The target is the helicase ATP-binding domain of the bovine viral diarrhea virus genome polyprotein. The site is a mostly helical patch bordered by a loop and a strand.

Target sequence: ITSMNRGDFKQITLATGAGKTTELPKAVIEEIGRHKRVLVLIPLRAAAESVYQYMRLKHPSISFNLRIGDMKEGDMATGITYASYGYFCQMPQPKLRAAMVEYSYIFLDEYHCATPEQLAIIGKIHRFSESIRVVAMTATPAGSVTTTGQKHPIEEFIA

Starting minibinder, 93 residues: HLSPKERLKFYKSQLKYFKKEAKKLELISPFAIRLRELFLPSADKVIAEIEEVQNNPEKNSKKAREKIKKYFFALKEVFEEIKDIAKKEKEKR

A model of the two together, with the target as the first chain:
Amino acid sequence: ITSMNRGDFKQITLATGAGKTTELPKAVIEEIGRHKRVLVLIPLRAAAESVYQYMRLKHPSISFNLRIGDMKEGDMATGITYASYGYFCQMPQPKLRAAMVEYSYIFLDEYHCATPEQLAIIGKIHRFSESIRVVAMTATPAGSVTTTGQKHPIEEFIA
Amino acid sequence: HLSPKERLKFYKSQLKYFKKEAKKLELISPFAIRLRELFLPSADKVIAEIEEVQNNPEKNSKKAREKIKKYFFALKEVFEEIKDIAKKEKEKR
């Protein structure tokens, strides 16, 4: 992961609770420098807020930021930003591009279950992807199998 | 000005068209290929939701129609993005 070049896209599958939204972004920012910027997009606002609060308290030496709906914590100048996909849905494309190209890495959580609106944001991120590194993450529910054995993501999307 | 019934028929027809065209596109980048892989089943599920509303009048609420409209325009945007990617990749050759 930390050896990725700008424009790279990687897909990873991690077990539930294996730290895909916590330890993985932390390991990346520690390797590339805590002054750099990393974005983690999480589908549910409550989950994004929960991870943000947990990480902010656990790792006080790292800057953490939160952007969900109207809730804004941190200045986003450095460190790890946790945000909902929905936060970016209303952003005009020039502003969106300007925001996205400032990140060294963008992590897409639960991308396999994306709603149509979340897919639209993912497509826009691709438009800017030559300037950034994109890591698409999925986790199976507890007791689920590998990517080859898990239920088709589309069935979960419709439900 | 389309009636609600005509609007649902239009969305379904357009989603079927988007699926057909997306399958024809030549994509190189793994990100773009994955985006199409997610797009196609997502379009199928919205088509199925439209059909459910068409076949069950009690499910044809304003809330259901607004959800379908929102998802339709989001998927249209995804299709346009996939098409733009395919065009750019072809031009680089």

On the target, Pro116, Leu119, Ala120, Ile122 and Gly123 form a largely nonpolar surface, with Phe9, Tyr111 and the charged Glu117, Lys124 and Arg127 nearby. The binder faces it with its second and third helices. Every structure and binding change here comes from calculation, and none from experiment. Each design is built on the current lead, initially the starting sequence, and compared with it.

Q: What comes of swapping binder phenylalanine 10 to tyrosine and aspartate 84 to glutamate?

A: The pair is predicted to be harmless, without benefit, so the starting design stays. Position 10 has no lasting target contact either way. The longer Glu84 keeps its charge but only grazes the target's Arg127, where Asp84 forms a salt bridge, suggesting that this bridge is dispensable here.

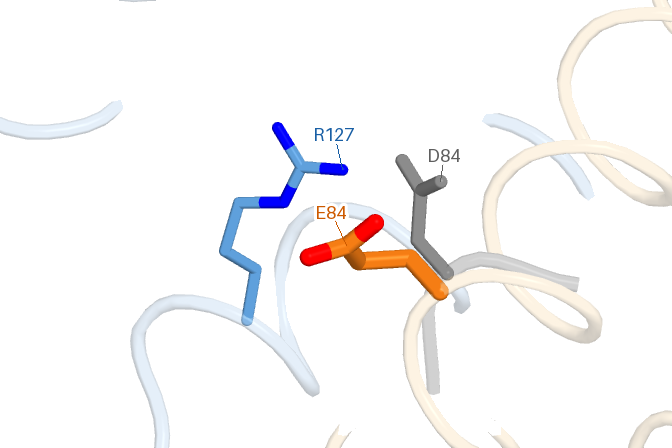
Aspartate 84 to glutamate beside target Arg127, with the old side chain gray, the new one orange and the target blue. These views use one predicted model apiece and draw its polar contacts as dashes; only those that persist from model to model count as bonds in the text.

Q: How does the binder fare with lysine 70 to arginine and glutamate 81 to glutamine?

A: It is a better predicted binder and becomes the current lead. Arg70, on the third helix, preserves the salt bridge to target Glu117. Neutral Gln81 gives up the bridge to target Arg127 but still rests against Gly123. The binder also shifts, and its Tyr71 now meets Glu117. Neither swap can be credited alone.

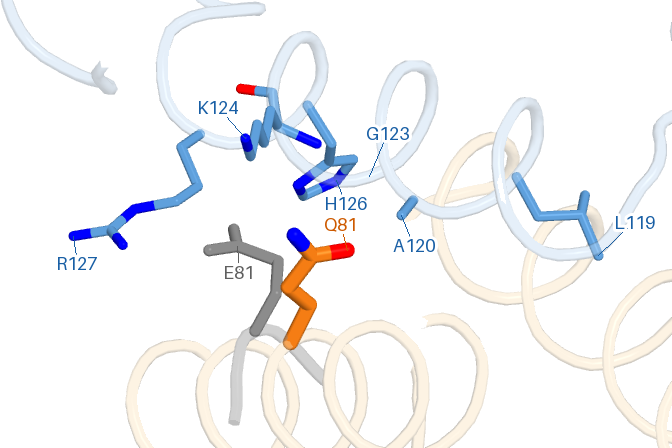
Glutamate 81 to glutamine, near target Gly123, Lys124 and Arg127.

Q: What about lysine 62 to isoleucine, lysine 67 to phenylalanine and tyrosine 71 to leucine, all on the binder's third helix?

A: The calculation disfavors this design, and it is dropped. Positions 62 and 67 have no steady partner before or after. Tyr71 lies against target Pro116 and Glu117, whereas leucine reaches only Pro116, and the binder moves. Losing the broad ring may be the cost, though the other swaps could contribute.

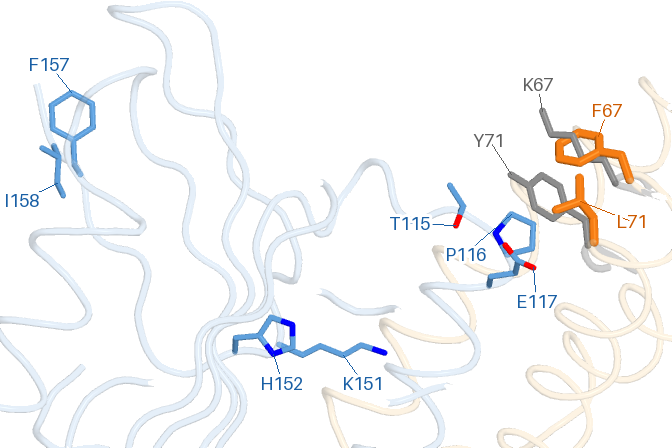
Tyrosine 71 to leucine and lysine 67 to phenylalanine, with target residues including Pro116, Glu117 and Phe157.

Q: What happens when leucine 35, on the binder's second helix, goes to tyrosine?

A: This swap is predicted to be helpful and joins the current lead. Leucine touches target Gly123, while tyrosine also covers Leu119 and hydrogen-bonds to its backbone. Glycine's lack of a side chain plausibly leaves room for the ring, whose hydroxyl adds a bond that leucine cannot make. The gain comes even though the binder resettles and its Arg34 loses a hydrogen bond to target Gln11.

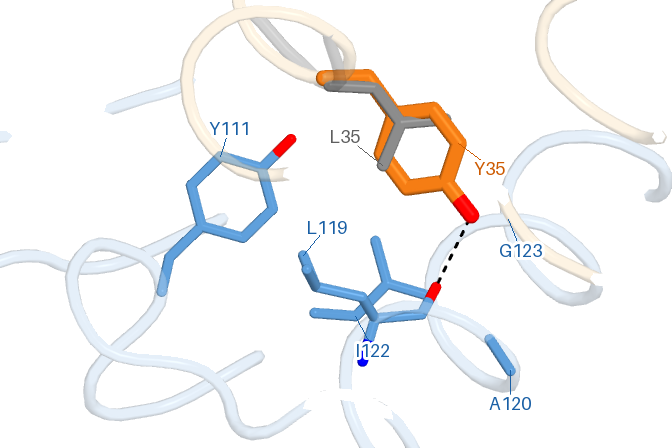
Leucine 35 to tyrosine near target Leu119 and Gly123, with the old binder overlaid on the new pose.

Q: What is the effect of taking binder glutamine 81 to glutamate and arginine 93 to glutamine?

A: Predicted binding is about the same, and the current lead stands. Gln81, which now hydrogen-bonds to the target backbone at Ala120 and Lys124, gives way to a salt bridge with target Arg127. The two arrangements may be of similar worth. Position 93, at the chain's end, makes no regular contact.

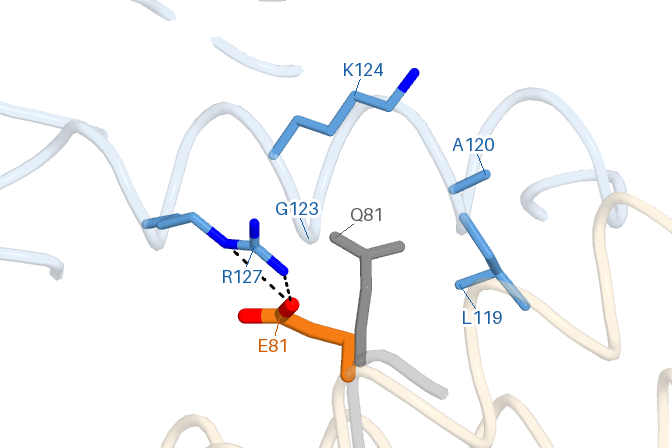
Glutamine 81 to glutamate, with target Ala120, Lys124 and Arg127.

Q: Suppose binder phenylalanine 31 goes to histidine, alanine 74 to phenylalanine and lysine 88 to aspartate?

A: The result is a poorer predicted binder and is set aside. His31 keeps target Phe9 and His126 but loses Ile122. Phe74 adds target Ala120 to its contacts with Pro116 and Glu117, and Asp88 removes a positive charge from beside target Arg127. A smaller, more polar ring at 31 may suit its greasy surroundings less, or Phe74 may crowd the interface; their effects cannot be separated.

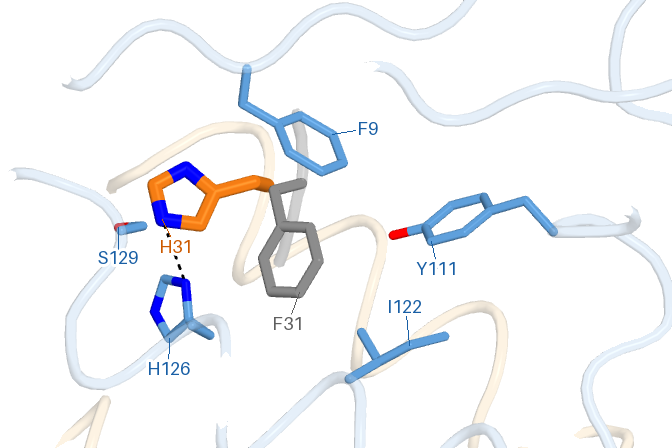
Phenylalanine 31 to histidine among target Phe9, Ile122 and His126.

Q: How do isoleucine 28 to serine and tyrosine 35 to leucine affect the binder?

A: Together they are predicted to be harmful, so neither is kept. Loop position 28 has no stable contact in either form. Leu35 still touches target Gly123 but forfeits the packing and backbone hydrogen bond at Leu119, which seems the likelier cause.

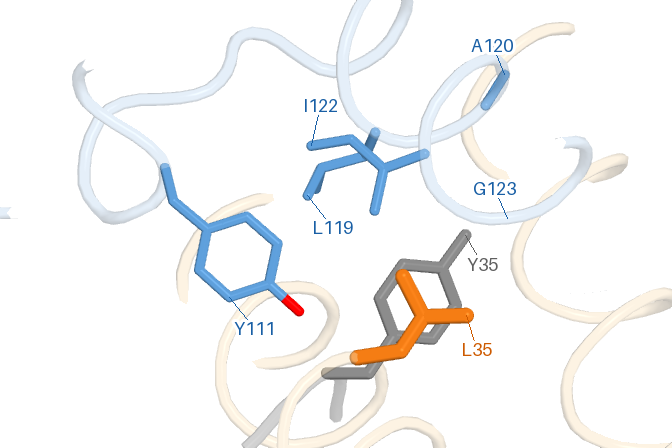
Tyrosine 35 to leucine, facing target Leu119 and Gly123.

Q: What follows from binder tyrosine 35 to aspartate with leucine 75 to arginine?

A: The design is strongly disfavored by the calculation and is discarded. In the current lead, Tyr35 covers target Leu119 and Gly123, and Leu75 sits against target Pro116. The variant cannot be placed reliably, so its contacts are unknown. Burying charges against a nonpolar surface is generally costly, and either swap could suffer from that.

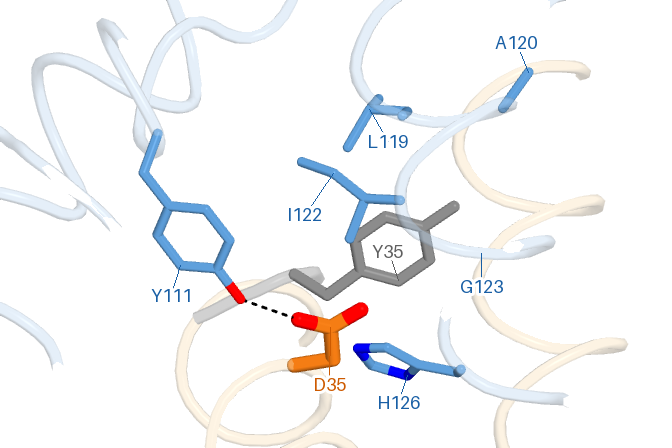
Tyrosine 35 to aspartate, with target Leu119, Ile122 and Gly123.

Q: What does binder arginine 93 to glutamine do by itself?

A: The calculation is indifferent, and arginine stays. Neither side chain holds a contact with the target, so the charge at this tip probably matters little.

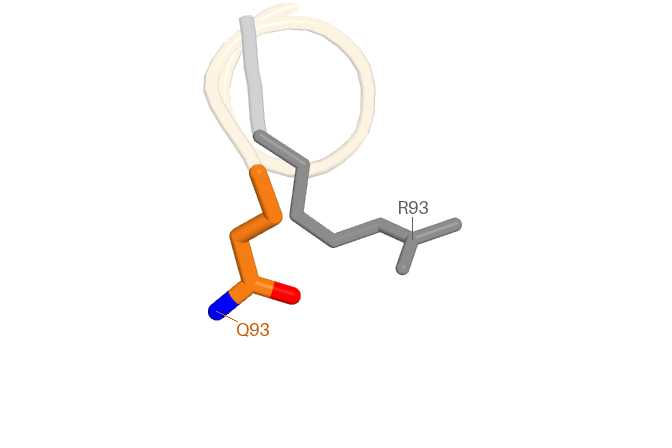
Arginine 93 to glutamine, with no target residue near enough to draw.

Q: And isoleucine 28 to leucine, in the loop before the binder's second helix?

A: It is predicted to be harmless but is not adopted. One nonpolar side chain replaces another of equal size, and neither engages the target consistently.

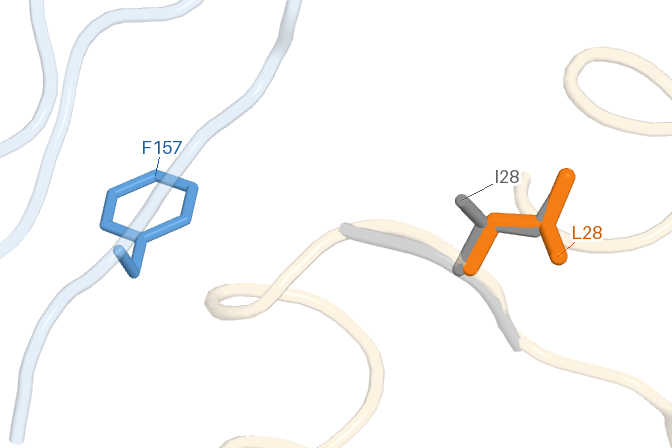
Isoleucine 28 to leucine, shown with target Phe157.

Q: Where do binder leucine 27 to valine and arginine 34 to glutamine leave things?

A: This is an equally good predicted binder, and the current lead remains. Position 27 has no settled contact either way. Arg34 leans on target Gln11, while Gln34 hydrogen-bonds to it and touches Tyr111. Elsewhere, binder Glu77 slips off target Ala120, so small gains and losses may cancel.

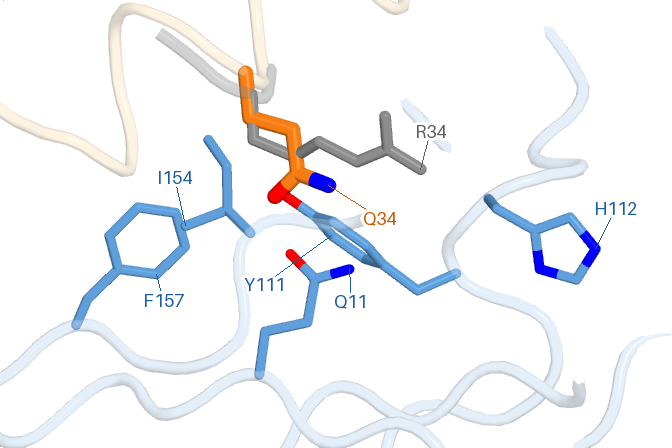
Arginine 34 to glutamine near target Gln11, Tyr111 and His112.

Q: What if binder isoleucine 28 goes to methionine, proline 30 to asparagine and serine 42 to leucine?

A: The calculation neither favors nor disfavors the set, which is left behind. Leu42 nestles against target Pro116 and Leu119, which serine only skims. Asn30 loses proline's contact with target Glu156 and just brushes Gln11, while position 28 still lacks a steady partner. The contacts do not settle why the added packing brings no net gain.

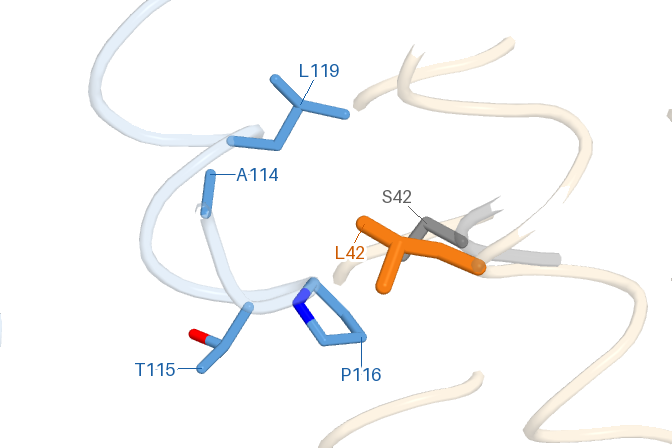
Serine 42 to leucine beside target Ala114, Thr115, Pro116 and Leu119.

Q: How does a design with binder arginine 34 to threonine and aspartate 84 to histidine compare?

A: The combination is predicted to be harmless, leaving the current lead in place. Thr34 contacts target Tyr111 instead of Gln11. His84 lies against target Arg127 without aspartate's salt bridge. Both binder positions appear tolerant of different chemistry.

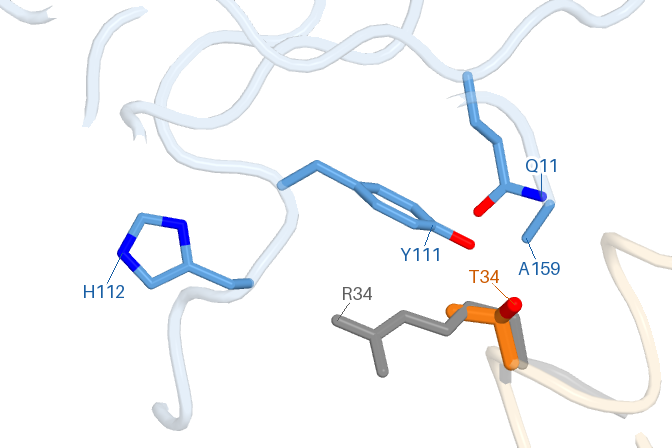
Arginine 34 to threonine, with target Gln11, Tyr111 and His112.

Q: What results from binder proline 30 to aspartate, phenylalanine 39 to tryptophan and glutamine 81 to glutamate?

A: The calculation favors this design, and all three swaps enter the current lead. Asp30 leaves target Glu156 and grazes Gln11. Trp39, like phenylalanine, scarcely reaches target Leu119. Glu81 trades backbone hydrogen bonds for a salt bridge to target Arg127, an exchange that makes no clear difference in the earlier design carrying it. Positions 30 and 39 may therefore contribute, but their contacts do not explain the gain.

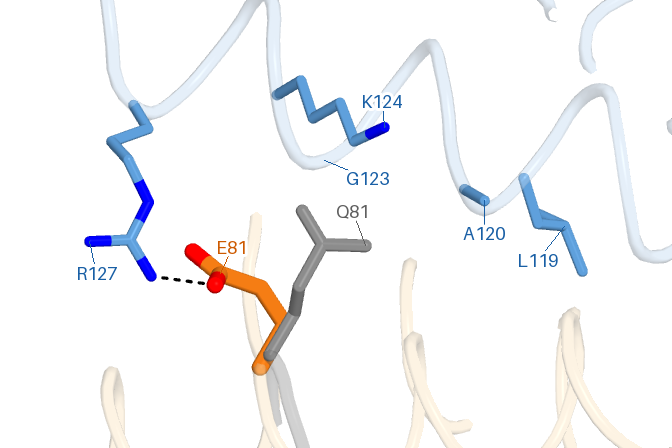
Glutamine 81 to glutamate alongside target Gly123, Lys124 and Arg127.

Q: In this setting, what does binder tyrosine 35 to leucine do alone?

A: It gives a poorer predicted binder, so tyrosine is retained. Tyr35 here lies across target Leu119 and Gly123 and hydrogen-bonds to their backbone, whereas leucine merely brushes Leu119. Binder Asp84 also loses its bridge to target Arg127. This lone swap ties the loss to position 35, probably through both ring and hydroxyl.

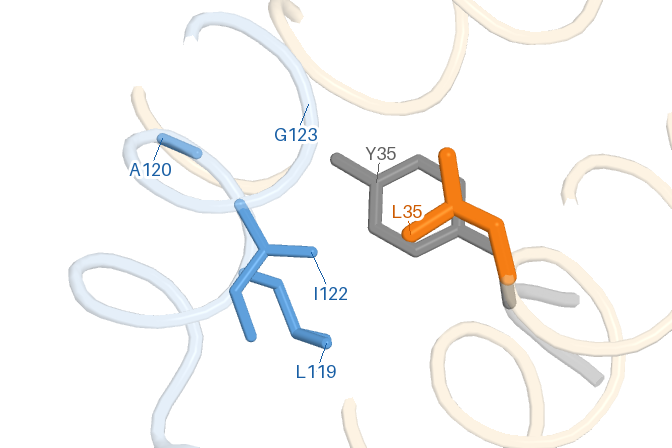
Tyrosine 35 to leucine, with target Leu119, Ala120, Ile122 and Gly123.

The best design overall differs from the start by Asp30, Tyr35, Trp39 and Arg70. It is a far better predicted binder than the start, and its interface is modelled with confidence.

Its sequence: HLSPKERLKFYKSQLKYFKKEAKKLELISDFAIRYRELWLPSADKVIAEIEEVQNNPEKNSKKAREKIKRYFFALKEVFEEIKDIAKKEKEKR

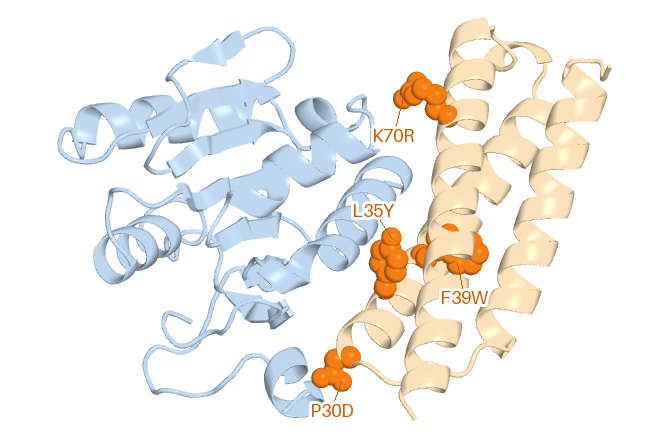
The whole final complex, with the target pale blue, the binder pale orange and side chains that differ from the start as orange spheres.

For this target, the predictions favor a nonpolar core with charges around its rim. The clearest preference is for tyrosine at binder position 35, covering target Leu119 and Gly123 and bonding to their backbone. Around it, binder Phe31 fits target Phe9, Ile122 and His126; binder Leu38 and Val78 meet target Leu119; and binder Tyr71, Ala74 and Leu75 surround target Pro116. Large aromatic rings at 31 and 71 appear preferable, though that evidence comes from combined swaps.

At the rim, the favored design pairs binder Arg70 with target Glu117, binder Glu77 with target Lys124, and binder Glu81 and Asp84 with target Arg127, although positions 81 and 84 accept alternatives, as does 34. The predictions argue against leucine at 35 and, most strongly, against placing charges in the core at 35 and 75 together.